# Tuning a nanobody against a YdhG-like protein

The target is a YdhG-like domain-containing protein from Flavobacteriaceae, and the sequence shown may be just one domain of it. The binder is a 121-residue nanobody, numbered sequentially along its chain rather than by an antibody scheme.

Target sequence: MNPAENYILLKPEPYKSLLLDLQVLIEHTVPEAVLLYKWHLPFYYLNGKMFCFLNFRKTFVELSFPKGILLDDPNNQLTAGENRKNLCSLRYYNVEDIDTEIVIGFLKQLKNKL

Starting nanobody: QVQLVETGGGSVQAGDSLTLSCAASERISDLIAMGWYRQVPGKEREPVAALLVSIGSTNYADSVEGRFTISRDNAKNTMYLRMSSLKPEDTAVYYCAAEDVDSSSTGYAYWGQGTQVTVSS

Predicted starting complex, target first:
Amino acid sequence: MNPAENYILLKPEPYKSLLLDLQVLIEHTVPEAVLLYKWHLPFYYLNGKMFCFLNFRKTFVELSFPKGILLDDPNNQLTAGENRKNLCSLRYYNVEDIDTEIVIGFLKQLKNKL
Amino acid sequence: QVQLVETGGGSVQAGDSLTLSCAASERISDLIAMGWYRQVPGKEREPVAALLVSIGSTNYADSVEGRFTISRDNAKNTMYLRMSSLKPEDTAVYYCAAEDVDSSSTGYAYWGQGTQVTVSS
Repeated sequence: MNPAENYILLKPEPYKSLLLDLQVLIEHTVPEAVLLYKWHLPFYYLNGKMFCFLNFRKTFVELSFPKGILLDDPNNQLTAGENRKNLCSLRYYNVEDIDTEIVIGFLKQLKNKL
Repeated sequence: QVQLVETGGGSVQAGDSLTLSCAASERISDLIAMGWYRQVPGKEREPVAALLVSIGSTNYADSVEGRFTISRDNAKNTMYLRMSSLKPEDTAVYYCAAEDVDSSSTGYAYWGQGTQVTVSS
């Protein structure tokens, strides 16, 4: 079993379901992305470059974009990293919080800009 | 290219504390992640602690959680691993590793040369 998938499967609900839903969205939208286990987290690489990663932060799940500064976010859906670098994130507390169109939109936007 | 230099290794007794340092040739704030790995002879390197620099998130191996603390000093471009309540099984070569956001490689981390930690019972 891929260690990155094991990371996801070992999380308690609702966070396991959040991570699985995000995994499905990423792999459907960007099927060429490669899932690796790095820095104790599931990381997706596209064409050998860091694309996005998934993180469980105790009370929420995070889909993080290391180059999130490239994303147009007119509706302020993204949260900036604590150190205000290139990274931006989507944060989810409950399964119903995932807006499929928003997630797919950012994934496609980033793919086209990389 | 990021160059990493570990210092602070040594020989201590079980129960002691030790702090490792990793000096980076680039600003730590420009990295996406940094961390510590360790290797016992004849075994693969294993992850010990990681810092996701941009989000301030830290992650630890189960075997060190509660005993080890990763931290950083951006002014000195240095990451630290404070190791407390050391056990003989913590004996290993400790490696600093890092990855930046612009890496065009296949996702390989940059590595230091390693520093030996030996814990006697």

The site spans strands and loops of the target, mixing aromatic and aliphatic residues (W39, L41, F53, M50, L87) with basic ones (K38, R57, K67, R84). All structures and binding effects here are computed, and none is measured. Each round mutates the working design, the best nanobody so far, and is compared with it.

## Round 1: A33R

How does A33R change affinity for the target? It probably lowers it sharply. A33, in the binder's CDR1, rests against target W39, and with arginine the model finds no convincing way to dock. A long, charged side chain likely cannot fit where a methyl group meets the tryptophan.

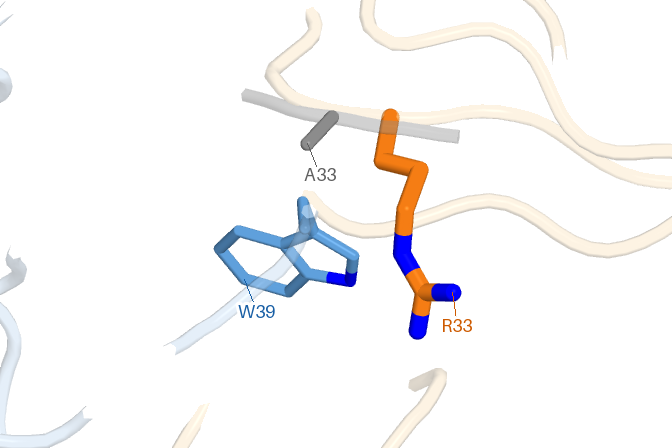
A33R and target W39, with the old side chain in gray, the new one in orange and the target in blue. Only one of the repeated predictions is pictured each time, with dashes for its possible hydrogen bonds; some don't hold up in repeat predictions, and the text doesn't count them.

## Round 2: G35V

How does the G35V variant bind compared with the working design? About as tightly, by prediction. Glycine and valine at this CDR1 position both only graze target W39. Binder I32 and L52 gain contact with that ring while A50 loses it, so the changes may cancel out.

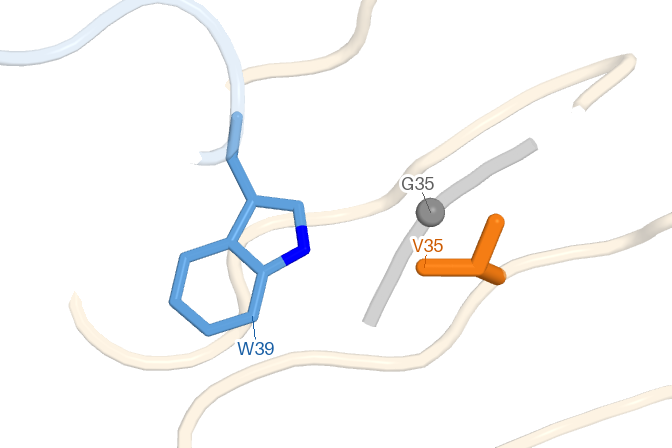
G35V beside target W39.

## Round 3: A33Y

Is the A33Y version a better binder? No, it is predicted to be poorer. Alanine's contact with target W39 gives way to an uncertain binding mode. Tyrosine can stack with tryptophan, but as with arginine, space seems to be the obstacle.

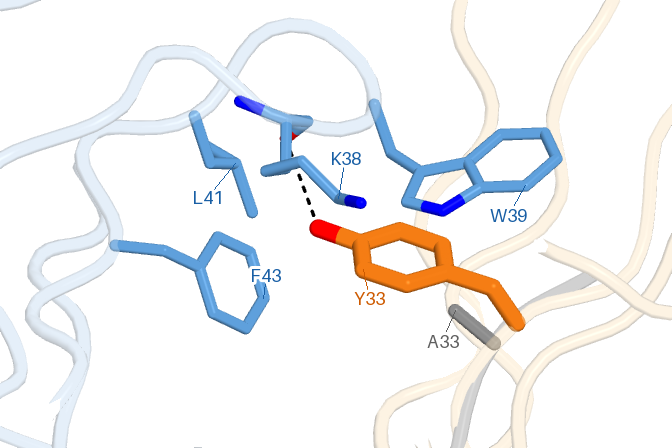
A33Y with target K38, W39, L41 and F43.

## Round 4: D102N

Does binding survive D102N intact? Yes, in the model it does. The CDR3 aspartate forms a salt bridge with target K67, which neutral asparagine only brushes. That charge pair appears dispensable, perhaps because water competes for it.

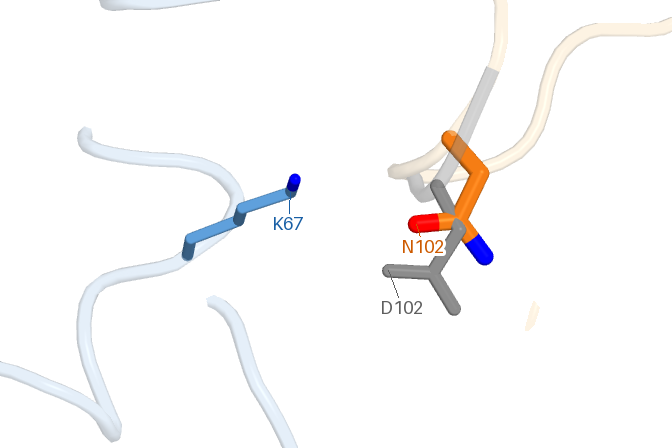
D102N next to target K67.

## Round 5: I55K

What does I55K do to affinity? It probably lowers it. I55, in CDR2, leans on target L87, whereas the lysine variant has no reliable placement. Putting a charge against this hydrophobic spot is a plausible cause.

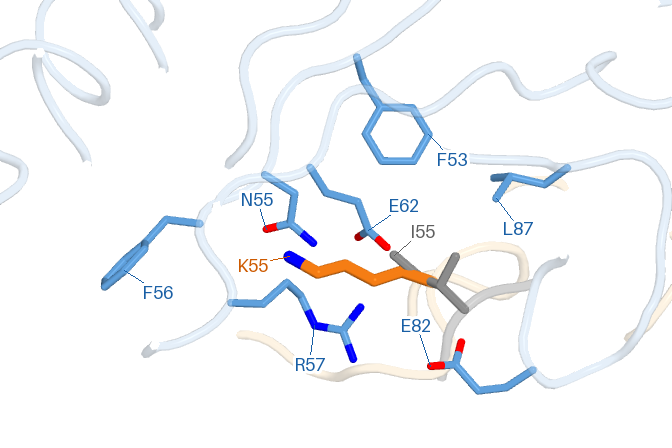
I55K laid onto the earlier design's pose, with target residues including F53, R57, E62 and L87.

## Round 6: G35A/G56L/A97Q/S103D

How does G35A/G56L/A97Q/S103D compare with the working design? It is expected to bind more weakly. Beforehand, binder A97 sits against target W39, while G35, G56 and S103 skim target W39, E82 and G48/K49, respectively. Afterwards the docking is unresolved. Every mutation adds bulk, but none can be singled out.

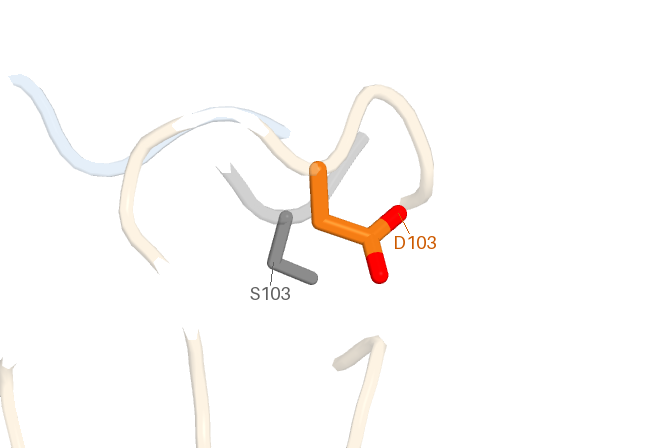
S103D, with no target residue close enough to be drawn.

## Round 7: M34I

Does M34I make a better binder? No, the two are predicted to be on par. Either CDR1 residue has only glancing contact with target W39, so this hydrophobic swap leaves the interface much as it was.

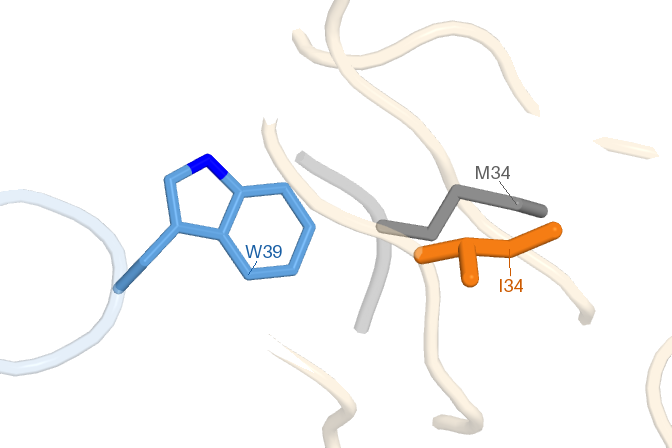
M34I near target W39.

## Round 8: I32E

Does binding hold up under I32E? Yes, it is modelled as essentially intact. This CDR1 isoleucine touches target M50 and P66, and glutamate keeps only M50. Its methylene groups may cover the methionine while the charge stays in water.

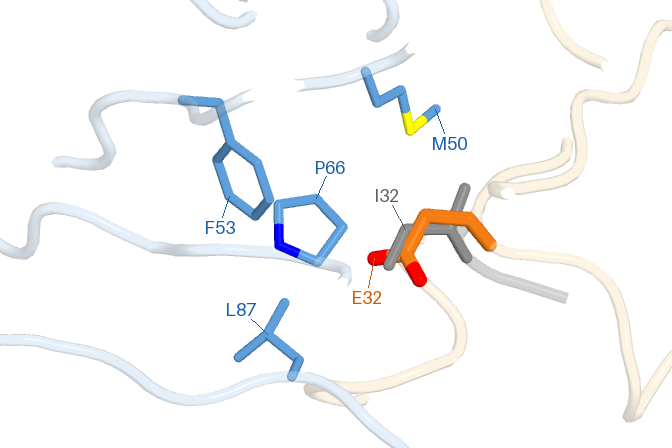
I32E with target M50, F53, P66 and L87.

## Round 9: E99L

How does E99L affect affinity? It probably leaves it unchanged. E99, in CDR3, makes a salt bridge to target K38 and hydrogen bonds to W39 and Y45, and lies against W39 and M50. Leucine retains only the nonpolar contacts. The binder shifts, and its N59 gains a hydrogen bond to target H40. Such rearrangements, plus a smaller cost of shedding water, may offset the losses.

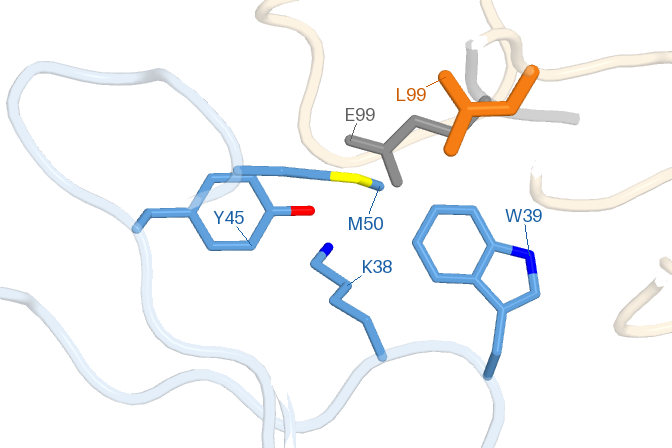
E99L among target K38, W39, Y45 and M50.

## Round 10: A97M

How does the A97M variant bind relative to the working design? More weakly, the prediction says. A97, at the base of CDR3, meets target W39, and methionine leaves the complex poorly defined. It is hydrophobic too, so its length is the likelier problem.

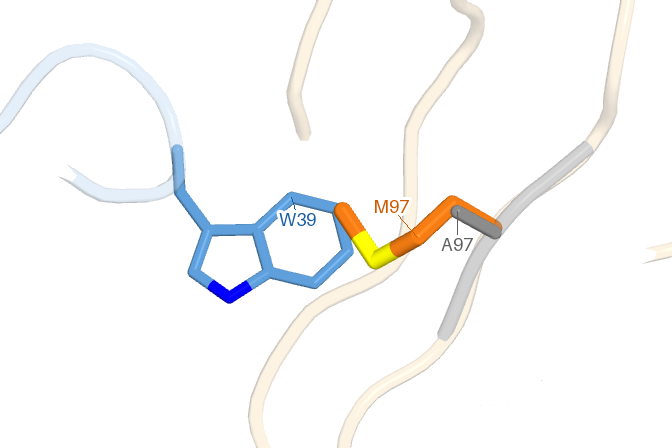
A97M laid onto the earlier design's pose, beside target W39.

## Round 11: S105Y

Is the S105Y version a better binder? No, they are computed to be about level. The CDR3 serine hardly reaches target G48, while tyrosine settles against it. Binder S54 meanwhile loses its backbone hydrogen bond to target E82. The ring finds room but apparently adds little overall.

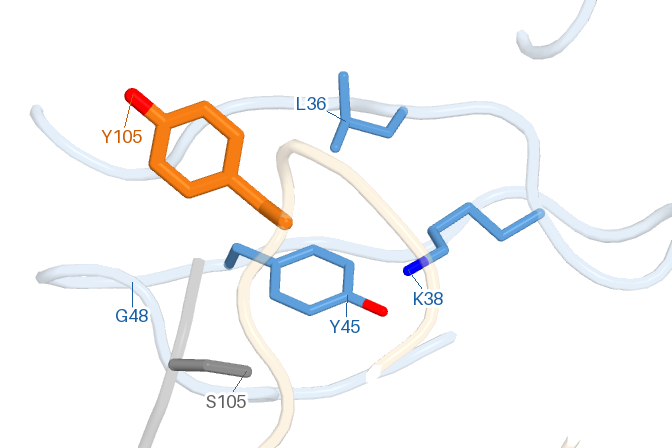
S105Y with target L36, K38, Y45 and G48, the old binder laid onto the new pose.

## Round 12: A97Y

Does binding come through A97Y intact? No, it is predicted to weaken. Alanine's fit against target W39 is replaced by no dependable arrangement. Together with methionine, this suggests that binder position 97 has little spare room.

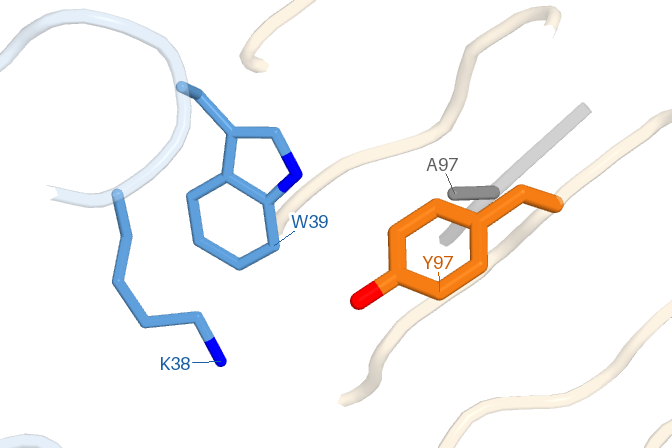
A97Y with target K38 and W39.

## Round 13: A33S/S54G/I55V/S103N

How does A33S/S54G/I55V/S103N change affinity? It probably reduces it. In the working design, binder A33 contacts target W39, S54 and I55 contact L87, S54 also bonds to E82's backbone, and S103 skirts G48 and K49. The variant cannot be placed with confidence. Thinner hydrophobic contacts could be responsible, though the mutations cannot be separated.

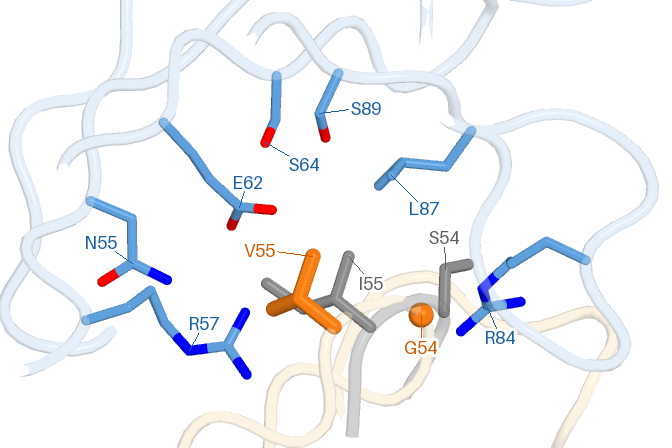
I55V and S54G with target residues including R57, R84 and L87.

## Round 14: V53I

How does V53I compare with the working design? Its predicted binding is about the same. The CDR2 valine grazes target N83, and isoleucine has no consistent partner. Binder I32 and I55 lose contact with target P66 and L87, and S54 moves its backbone hydrogen bond from target E82 to R84, suggesting some play in these loops.

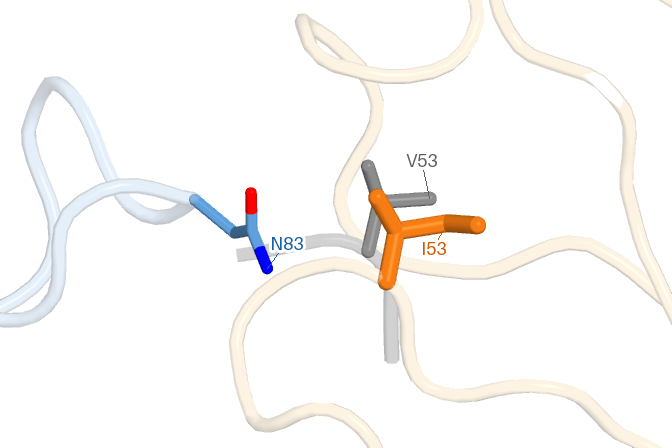
V53I near target N83.

## Round 15: S29G/D30T/S57N/A97P

Does S29G/D30T/S57N/A97P give a better binder? No, it is expected to be on par. In CDR1, G29 gains a backbone hydrogen bond to target R84, while T30 gives up aspartate's salt bridge to target K85. In CDR2, N57 stays against target R57 and adds a hydrogen bond to target N55. Binder P97 keeps the contact with target W39, consistent with a position that accepts compact residues.

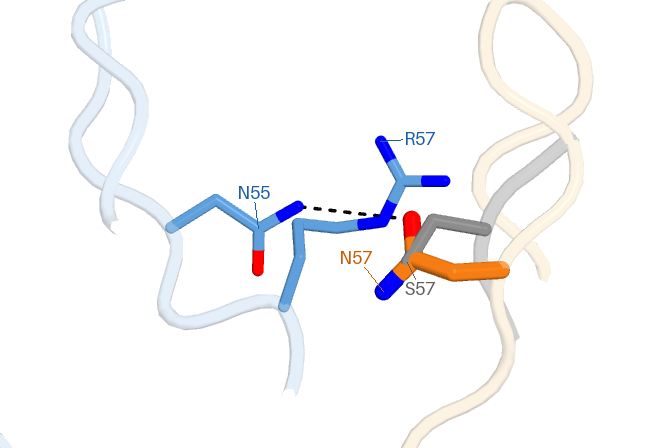
S57N with target N55 and R57.

## Round 16: D30N/S54A/V101I/G107D

Does binding survive D30N/S54A/V101I/G107D intact? Yes, and it is predicted to improve. Binder N30 trades the salt bridge with target K85 for a hydrogen bond to N86. A54 stays against target L87, and its backbone bonds to R84 instead of E82. In CDR3, I101 keeps valine's contacts with target P66 and K67 and also reaches N86, while D107 loses glycine's backbone hydrogen bond to target K38.

Engaging target N86 from two loops may help, but no single mutation can take the credit. This variant becomes the working design.

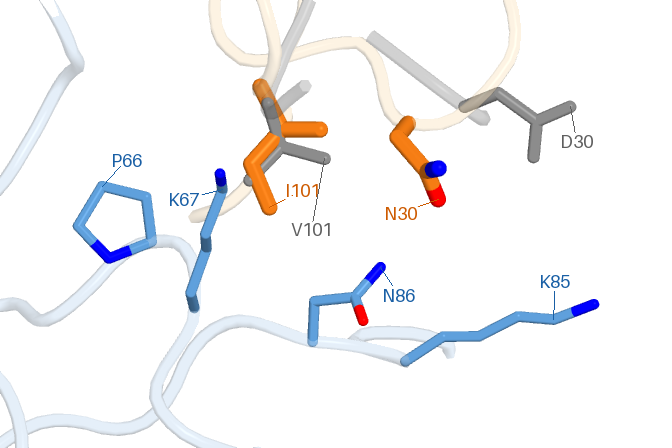
V101I and D30N with target P66, K67, K85 and N86.

## Round 17: S103G

What does S103G do to affinity? It probably raises it. This CDR3 serine lightly touches target Y45, G48 and M50, and glycine is similarly loose against G48, K49 and M50. Binder S57 also slips off target R57. These contacts do not explain the gain, though glycine may let the loop bend more comfortably. The mutation is carried forward.

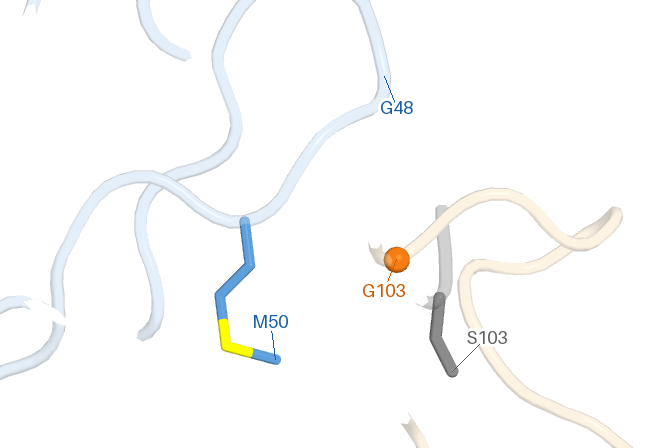
S103G with target G48 and M50.

## Round 18: S57I

How does the S57I variant bind compared with the working design? More tightly, by prediction. The CDR2 serine now only brushes target N55, whereas isoleucine lies against target R57. Arginine's hydrocarbon stem and flat head can both accept a nonpolar neighbor, which may outweigh binder I32 losing contact with target P66. This mutation is kept too.

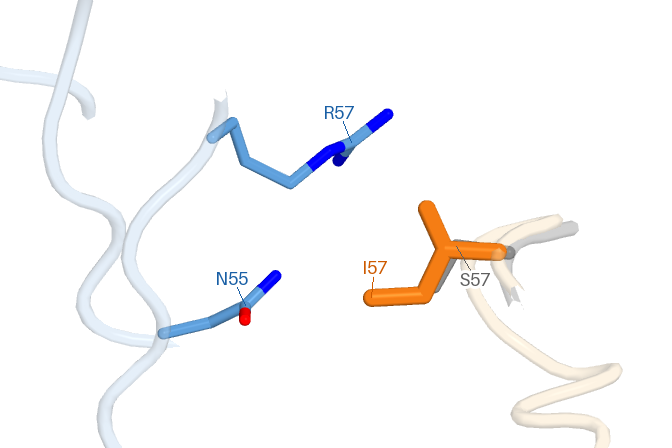
S57I with target N55 and R57.

## The resulting design

The best design overall carries D30N/S54A/S57I/V101I/S103G/G107D. It is predicted to bind far better than the starting nanobody, with a confidently modelled interface.

Final nanobody: QVQLVETGGGSVQAGDSLTLSCAASERISNLIAMGWYRQVPGKEREPVAALLVAIGITNYADSVEGRFTISRDNAKNTMYLRMSSLKPEDTAVYYCAAEDIDGSSTDYAYWGQGTQVTVSS

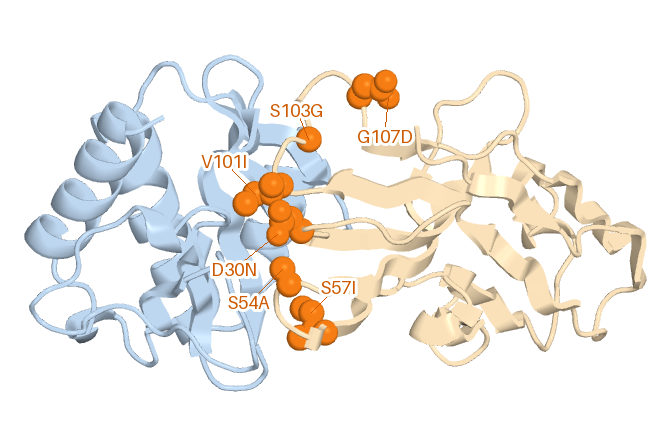
The final complex, with the target in pale blue, the binder in pale orange and side chains that differ from the start as orange spheres.

## What this target wants

The predictions favor a close fit around target W39, which meets binder A33, Y37, A50, L52, E99 and Y108 in the final model. Keep binder positions 33 and 97 compact: alanine suits both, and proline was tolerated at 97 alongside other mutations. Avoid arginine or tyrosine at 33, and methionine or tyrosine at 97. Next door, binder P47, N59 and A61 engage target H40.

In CDR2, the predictions favor hydrophobic side chains: I55 against target F53, R84 and L87, and I57 against target R57. Avoid lysine at binder position 55.

In CDR3, they favor glycine at 103, whose backbone pairs with that of target M50 in the final model, while binder S104 and S105 make backbone hydrogen bonds to target K38 and G48. Binder I101 and N30 both reach target N86, though their support comes only from a combined change.

The salt bridges appear negotiable. Binder E99 and D102 still pair with target K38 and K67, yet either can be replaced with little predicted effect. Fit around the tryptophan and hydrophobic contact from CDR2 seem to matter more.